# Design review: a nanobody against a heavy metal transport/detoxification protein

Target sequence: MKSKYVVTGMTCGHCVNHVTEEVSALPGVRKVKVKLDDGSMAITSAEPIDFDAIKAAVTEAGEDYQVQPA

Starting nanobody: QVQLVESGGGLVQAGGSLRLSCAASGFTSSTLNEGWYRQAPGKEREFVAAIRWRGGRTYYADSVKGRFTISRDNAKNTVYLQMNSLKPEDTAVYYCAVEELSSSDYHRTYYYWGQGTQVTVSS

Folding the sequences together gives this model.
């Protein structure tokens, strides 16, 4: 399944890589695409991923980052 | 390339404890998690626990929270699963796994699997 989010606070490609890694590490995530330009994040997973887990992963990538459902 | 060797499985009475070990090598900068999955007869393989390669953040399936603890000894490149308060429903083949981001598609995850170790919990 695909789910879509917006991540704010990212300022460089390095930031995108950290968010990608932390979100990809969540159990059940198969694919993550994050774009710096608009902050969009698309997650492909076997089952729905709890939004609180997504928030925690994004915060782990950078304390100033925030995420909202798209 | 990632190589995995599991050990520590066996037969134990309900309420008992076991500690599984997974010796792993061949990690890359793309390594995300080391972890454990299990598969009981007639059921699909399910997630048990994982530890983030960078930072050490841990994840647990709801069915094992409070009873199982995952940890890593970086000096030995070994991940442990401490299983306490075991129940008959924990009976399964336990697989060590390493999750990486694909080098040819940075947006996709990829798994390496061990051979599995049997855990049997008798009542």
């Amino acid at each position: 399944m695909k789910s879509k989010y917006v991540v704010t606070g990212m300022t460089c490609g390095h930031c995108v890589n950290h968010v990608t890694e932390e979100v990809s590490a969540l159990p059940g995530v198969r694919k993550v695409k994050v774009k710096l330009d608009d902050g969009s994040m698309a997650i492909t997973s076997a089952e729905p991923i709890d939004f609180d887990a997504i928030k925690a992963a994004v915060t782990e990538a950078g304390e100033d980052y925030q995420v909202q459902p798209a | 390339q990632v190589q995995l060797v599991e050990s520590g499985g066996g037969l134990v009475q309900a309420g008992g404890s076991l500690r599984l070990s997974c010796a792993a090598s061949g990690f890359t900068s793309s390594t995300l998690n080391e972890g454990w999955y299990r598969q009981a007869p007639g059921k699909e393989r399910e997630f048990v626990a994982a530890i983030r390669w960078r930072g050490g953040r841990t994840y647990y399936a709801d069915s094992v929270k409070g009873r199982f603890t995952i940890s890593r000894d970086n000096a030995k490149n070994t991940v442990y699963l401490q299983m306490n308060s075991l129940k008959p429903e924990d009976t399964a083949v336990y697989y060590c796994a390493v999750e990486e981001l694909s080098s040819s598609d940075y947006h996709r995850t990829y798994y390496y699997w061990g051979q599995g170790t049997q855990v049997t919990v008798s009542s």

The target is a heavy metal transport/detoxification protein from Propionibacteriaceae, or possibly one domain of it. The site runs from an acidic helical surface (target Glu21, Glu22 and Glu60), past Ser24 and Ala25 and a loop around Pro27, to a strand that includes Arg30, Lys31 and Val32.

None of these binders has been made or tested, and all structures and binding effects are computed predictions. Each trial applies swaps to the parent sequence, meaning the best design so far. Swapped residues belong to the binder, and numbering is sequential along each chain, with no antibody scheme applied.

## Trial 1: R52H, H107Y, T109A

In CDR2, binder Arg52 forms salt bridges with target Glu21 and Glu22 and rests against Ala25. In CDR3, His107 and Thr109 hydrogen-bond to the target backbone, at Val32 and at Val29 and Arg30 respectively. In the presence of these swaps, predicted binding appears diminished, and the parent sequence stays. No reliable pose emerges. Lost charge pairing may contribute, but the swaps cannot be separated.

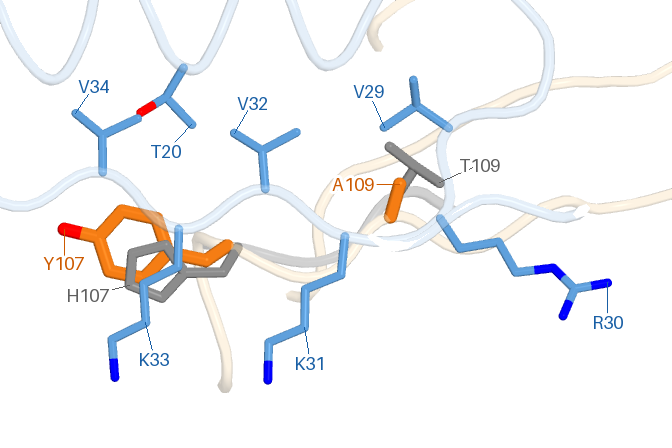
H107Y and T109A near target Val29 to Lys33, with old side chains gray, new ones orange and target residues blue. Only one of the repeated predictions is pictured each time, with dashes for its possible hydrogen bonds; the text goes by what most predictions agree on, which may be fewer bonds.

## Trial 2: R52W

This swap alone replaces the arginine paired with target Glu21 and Glu22. When R52W is introduced into the parent sequence, modelled binding is weakened, so it is dropped. The variant cannot be placed with confidence. A bulky, neutral indole is probably a poor substitute for a positive charge beside these carboxylates.

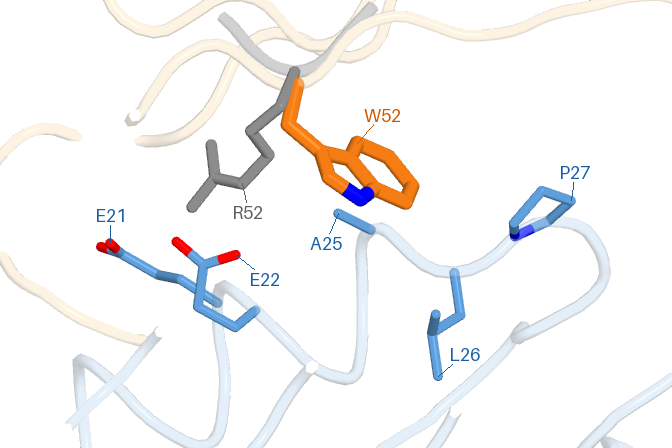
R52W overlaid on the parent's pose, near target Glu21, Glu22 and Ala25.

## Trial 3: Y59W, T109W

Binder Tyr59 lies against target Leu26 and Pro27, while Thr109 bonds to the target backbone at Val29 and Arg30. In the modelled complex, the variant binds less favorably than the parent sequence and is set aside. Its pose is uncertain. Tryptophan may be too large for either position.

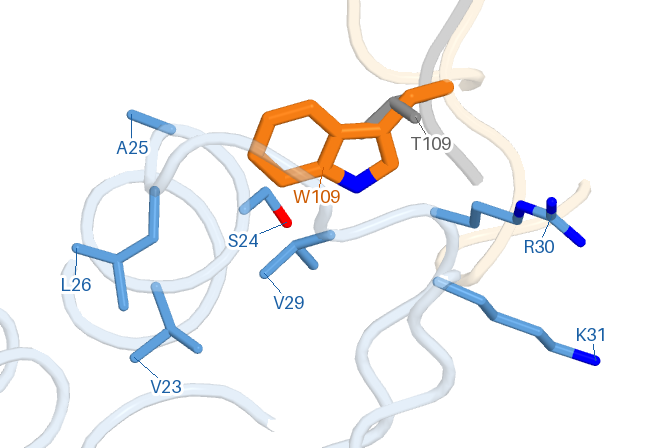
T109W overlaid on the parent's pose, near target Ser24, Val29 and Arg30.

## Trial 4: R52M, Y59H, T109M

Binder Arg52, Tyr59 and Thr109 meet the target's acidic helix, proline loop and strand, respectively. For this variant, we'd expect weaker binding than the parent sequence's, and it is not kept. There is no dependable pose to inspect, though losing the charge at position 52 is again a plausible cost.

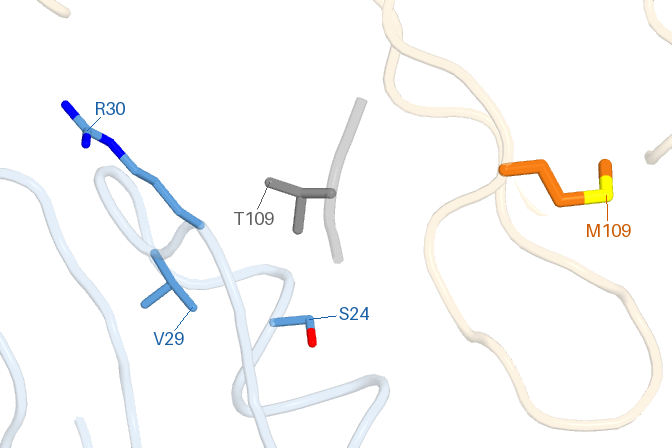
T109M overlaid on the parent's pose, beside target Ser24, Val29 and Arg30.

## Trial 5: E99K, L101R

In CDR3, Glu99 only grazes target Ser24, Ala25 and Val29, and Leu101 rests on target Glu21. As far as predicted binding goes, the pair is strongly beneficial, and the variant becomes the parent sequence.

Lys99 hydrogen-bonds to the backbone of target Ser24, Leu26 and Val29. Arg101 bonds to target Asn17 and lies against Thr20, while binder Asn33 and Thr109 lose some packing. Carbonyls exposed at the end of a helix favor a positive donor, which may explain why lysine suits this spot, although neither swap is tested alone.

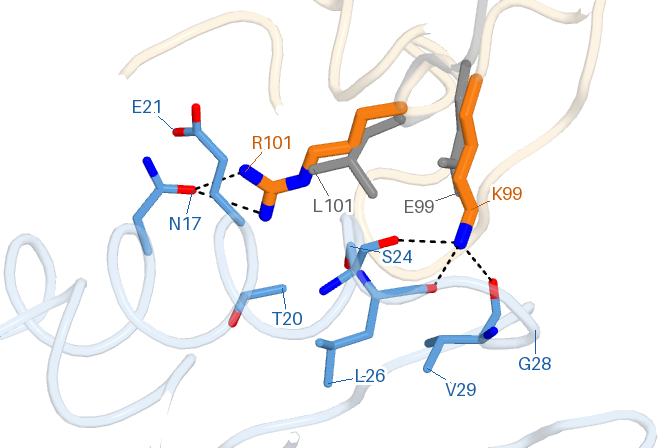
E99K and L101R with target Asn17, Thr20, Ser24, Leu26 and Val29.

## Trial 6: N33A, A50I

In CDR1, Asn33 hydrogen-bonds to the backbone of target Ala25, and in CDR2, Ala50 scarcely reaches target Pro27. If we introduce these swaps, the prediction is much looser binding, so both are dropped.

Ile50 now presses on target Pro27, but Ala33 loses the hydrogen bond. Binder Arg52 trades its salt bridge to target Glu21 for one to Glu60, and binder Arg101 settles against Glu21. The lost bond, the added bulk or both may disturb the fit.

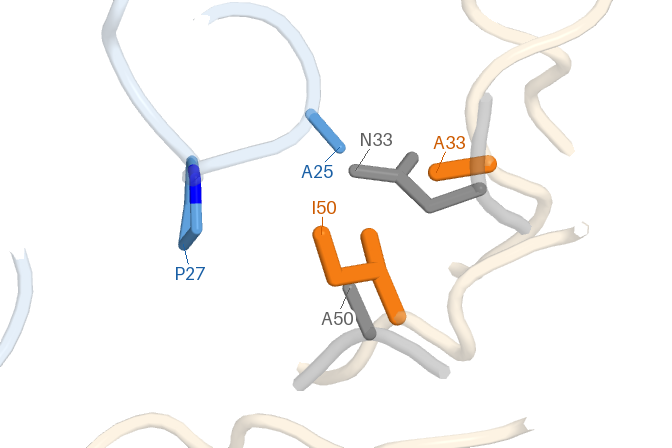
A50I and N33A beside target Pro27 and Ala25.

## Trial 7: R101W, R108L

Binder Arg101 contacts target Asn17 and Thr20, while Arg108 lies against the similarly charged target Lys31. With these swaps present, computed binding appears diminished, and the parent sequence stands.

Trp101 covers target Thr20 and Glu21 without bonding to Asn17. Leu108 still touches target Lys31, and binder Thr109 regains packing against target Arg30. Losing the charge and hydrogen bond at 101 may outweigh any relief of repulsion at 108.

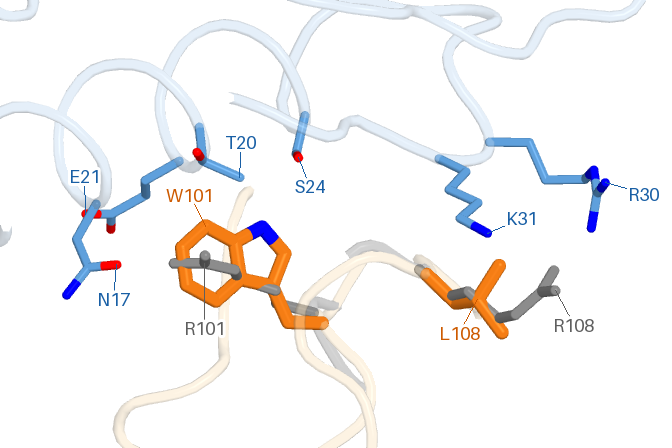
R101W and R108L with target Asn17, Thr20, Glu21 and Lys31.

## Trial 8: T109V

Binder Thr109 touches target Ser24, bonds through its hydroxyl to the target backbone at Val29 and Arg30, and pairs its own backbone with that of Arg30. When T109V is introduced, predicted binding is improved, and the swap joins the parent sequence.

Val109 keeps the backbone pairing and packs against target Arg30, while binder Arg101 gains packing and a salt bridge with target Glu21. Valine preserves threonine's branched shape, and giving up the hydroxyl may let CDR3 settle differently.

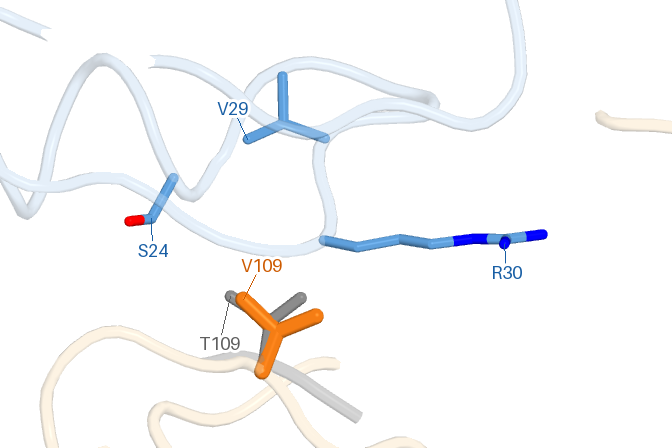
T109V beside target Ser24, Val29 and Arg30.

## Trial 9: N33T, R108Y

Binder Asn33 bonds to the backbone of target Ala25, and Arg108 sits against target Lys31. In the modelled complex, the variant binds about as favorably as the parent sequence, which is retained.

Thr33 packs against target Ala25, and Tyr108 touches and hydrogen-bonds to target Lys31. Binder His107 exchanges a side-chain hydrogen bond to target Val32 for packing. These gains and losses may cancel.

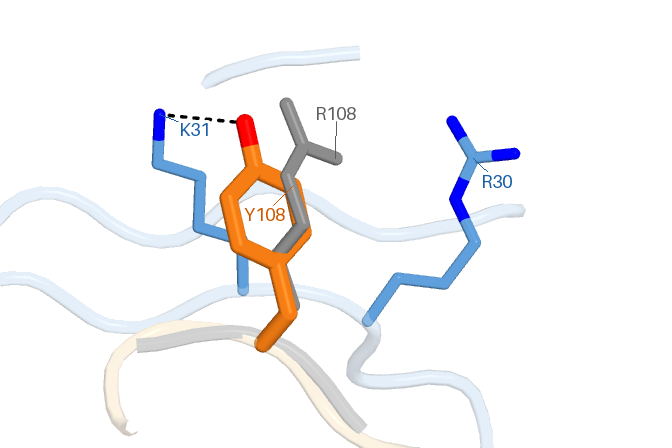
R108Y beside target Arg30 and Lys31.

## Trial 10: R52F, R108W

Binder Arg52 pairs with target Glu21 and Glu22, and Arg108 adjoins target Lys31. For this variant, we'd expect binding on par with the parent sequence's, and neither swap is kept.

The pose changes, however: Phe52 lies on target Ala56, Ala57 and Glu60, and Trp108 on target Ser24 and Ala25. The tie probably reflects this different arrangement, so it does not show that phenylalanine can do arginine's job.

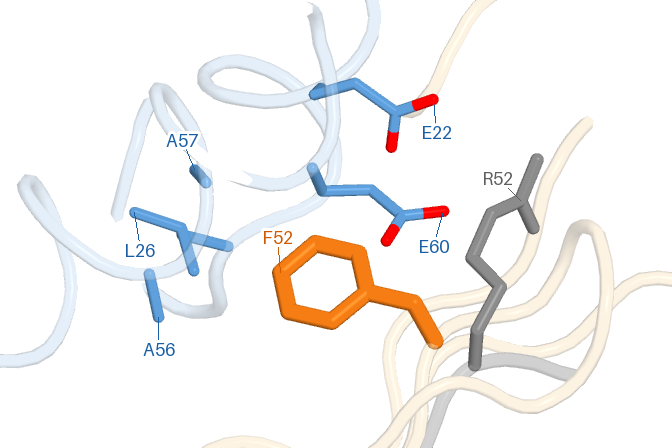
R52F with the parent binder overlaid on the variant's pose, near target Ala56, Ala57 and Glu60.

## Trial 11: R52I, R54Q, R57K

These CDR2 arginines all form salt bridges: Arg52 with target Glu21 and Glu22, Arg54 with target Glu21, and Arg57 with target Glu60. For predicted binding, the combination is strongly detrimental, and it is discarded. No trustworthy pose results. Removing positive charge opposite the acidic surface is the likely cause, though each swap's share is unknown.

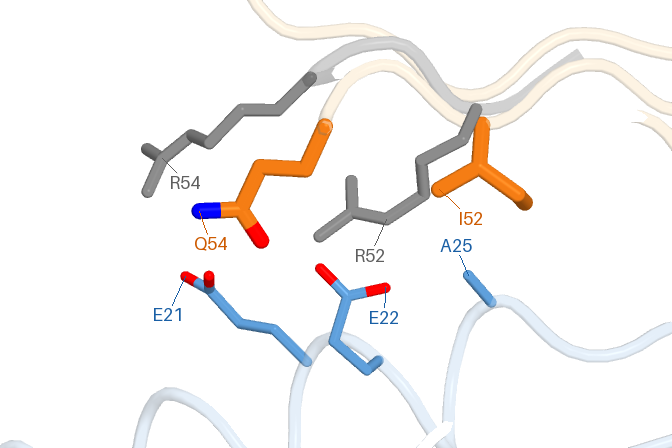
R52I and R54Q overlaid on the parent's pose, near target Glu21 and Glu22.

## Trial 12: N33T, Y106R

Binder Asn33 bonds to the backbone of target Ala25, while Tyr106 in CDR3 has no consistent target contact. If we introduce these swaps, we see tighter computed binding, and both enter the parent sequence.

Thr33 rests on target Ala25, and Arg106 just brushes target Thr20. These contacts explain little. Extra positive charge near the acidic helix might help, but Y106R is not isolated.

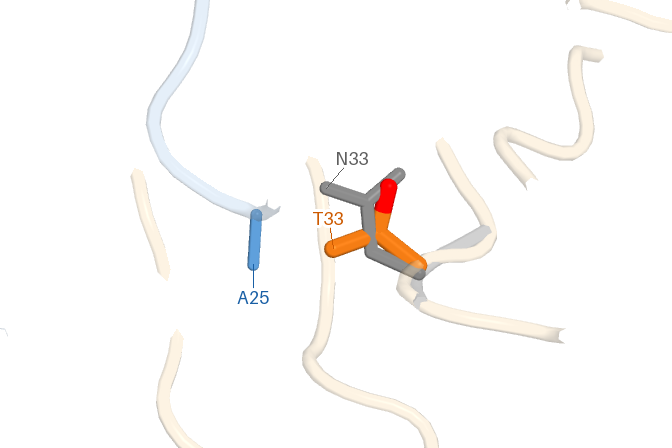
N33T beside target Ala25.

## Trial 13: V109T, Y110E

Binder Val109 packs and pairs backbones with target Arg30, while Tyr110 makes no lasting contact. In the presence of these swaps, predicted binding appears unaffected, and the parent sequence stays.

Thr109 recovers its contacts with target Ser24, Val29 and Arg30, and Glu110 stays unengaged. Since valine is favored in trial 8, Y110E may be offsetting a cost of the reversal.

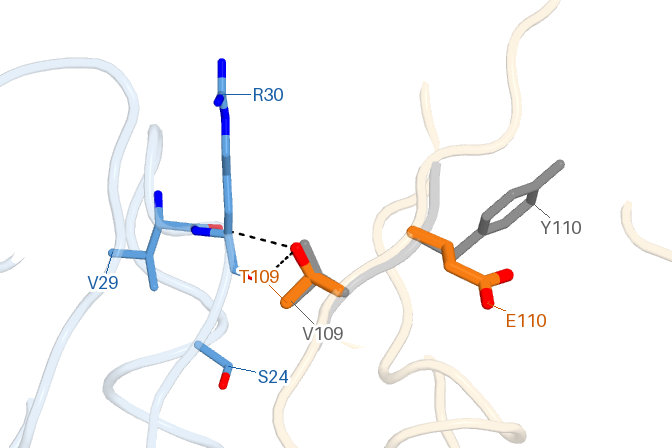
V109T and Y110E with target Ser24, Val29 and Arg30.

## Trial 14: L32I, R52K, Y111F

Binder Leu32 covers target Glu21, Ser24 and Ala25, Arg52 bridges target Glu21 and Glu22, and Tyr111 grazes target Val29. When these conservative swaps are introduced, modelled binding is greatly weakened, and none is kept.

Ile32 and Lys52 both lose target Glu21, while Phe111 still grazes target Val29. Binder Arg101 also leaves target Glu21 and Asn17 to bond with Ser24. The loss of contacts around Glu21 is the likely cause, suggesting that shape and reach matter as well as charge.

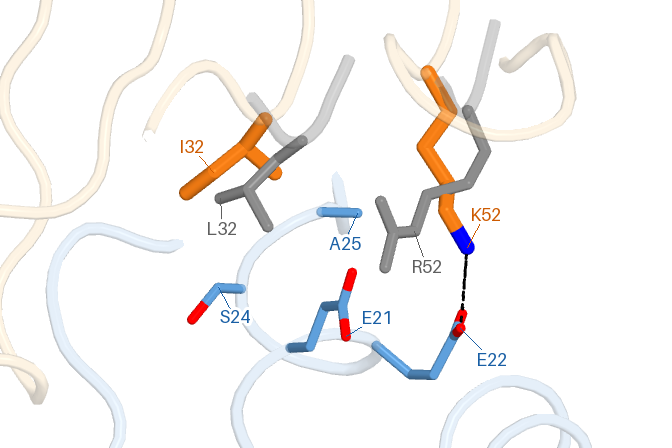
L32I and R52K with target Glu21, Glu22, Ser24 and Ala25.

## Trial 15: S104Y, R108Y

Binder Ser104 has no stable target contact, and Arg108 lies against target Lys31. In the modelled complex, the variant binds about as favorably as the parent sequence and is not adopted.

Tyr104 finds no partner. Tyr108 bonds to target Lys31, while binder His107 again trades its side-chain bond to target Val32 for packing, plausibly an even exchange.

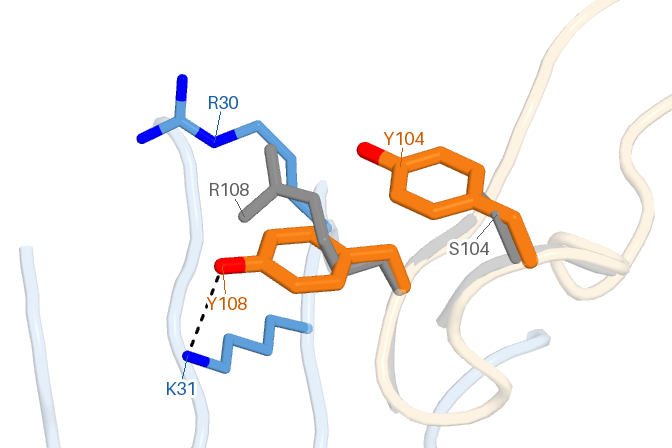
R108Y and S104Y with target Arg30 and Lys31.

## Trial 16: R101K, R106Y, R108Y

Binder Arg101 engages target Asn17 and Glu21, Arg106 skims target Thr20, and Arg108 adjoins target Lys31. For this variant, we'd expect weaker binding, so the parent sequence stands.

Lys101 keeps the salt bridge to target Glu21 but loses Asn17. Tyr106 rests on target Thr20, and Tyr108 and binder His107 behave as in trial 15. Because earlier R108Y variants tie, the missing Asn17 bond or the charge lost at 106 seems the likelier cost.

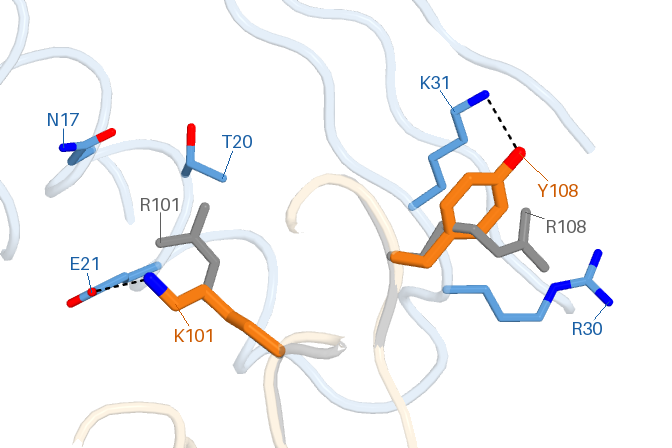
R101K and R108Y with target Asn17, Glu21 and Lys31.

## Trial 17: R52Y, K99N, H107Y

Binder Arg52 pairs with target Glu21 and Glu22, Lys99 bonds to the target backbone at the helix end, and His107 lies along target Lys31 to Lys33. As far as predicted binding goes, this set is strongly detrimental, and it is dropped. The pose is unresolved, perhaps because several anchors change at once.

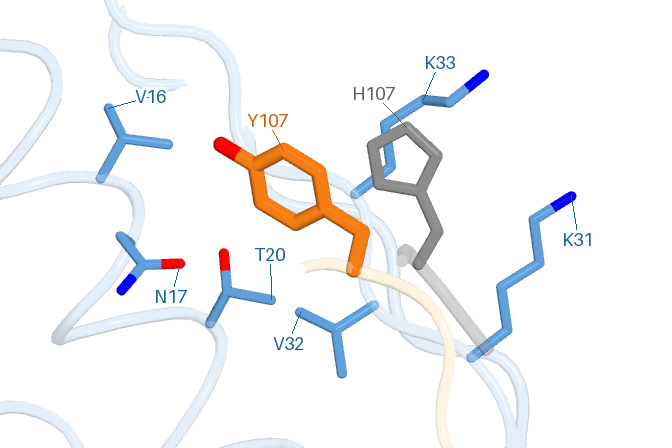
H107Y overlaid on the parent's pose, near target Thr20, Lys31, Val32 and Lys33.

## Trial 18: E100M, R108Y, Y110E

Binder Glu100 and Tyr110 have no persistent target contacts, and Arg108 sits close to target Lys31. If we introduce these swaps, the prediction is tighter binding, and all are carried forward.

Tyr108 bonds to target Lys31, with the familiar shift of binder His107, while Met100 and Glu110 remain unengaged. The same contact changes accompany ties in trials 9 and 15, so they do not explain the gain. An indirect effect on CDR3 is possible.

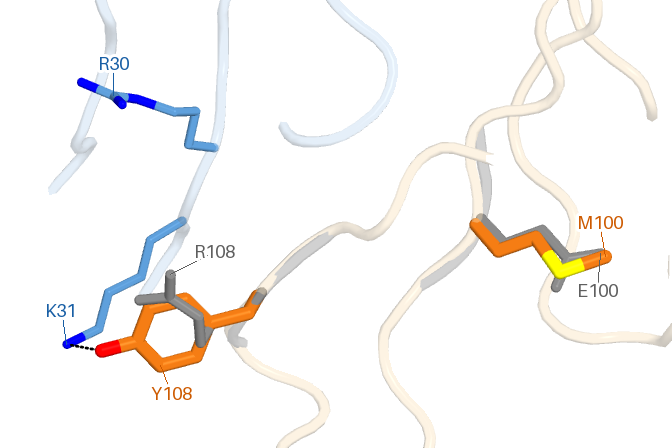
R108Y and E100M with target Arg30 and Lys31.

## The resulting design and what the target wants

Best design overall: QVQLVESGGGLVQAGGSLRLSCAASGFTSSTLTEGWYRQAPGKEREFVAAIRWRGGRTYYADSVKGRFTISRDNAKNTVYLQMNSLKPEDTAVYYCAVKMRSSSDRHYVEYYWGQGTQVTVSS

It carries N33T, E99K, E100M, L101R, Y106R, R108Y, T109V and Y110E. It is predicted to bind far better than the start, with a confidently modelled interface.

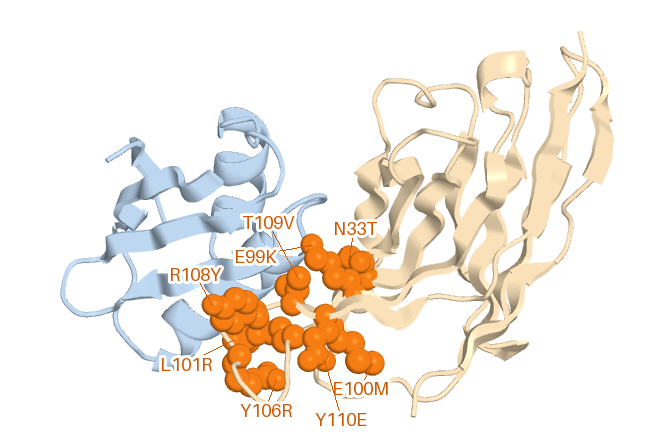
The whole final complex, with the target pale blue, the binder pale orange and side chains that differ from the start as orange spheres.

The predictions favor positive side chains along the target's acidic helix. Binder Arg52, Arg54 and Arg101 converge on target Glu21, with Arg52 also reaching target Glu22 and Arg101 target Asn17. Binder Lys99 supplies a positive donor to the backbone where the helix ends. Variants with lysine at 52 or 101 fare worse, though always alongside other swaps.

Around these charges, the favored design packs binder Leu32 and Thr33 against target Ala25, and aromatic binder Phe47 and Tyr59 against target Pro27. Along the strand, binder His107 and Val109 pair backbones with target Val32 and Arg30. Compact, branched valine is preferred at 109, and tyrosine at 108 is compatible with target Lys31 without a demonstrated benefit of its own.

The predictions argue against stripping charge from CDR2 or disturbing the contacts around target Glu21, even by conservative swaps. They also disfavor N33A combined with A50I and, less certainly, large side chains at binder position 109.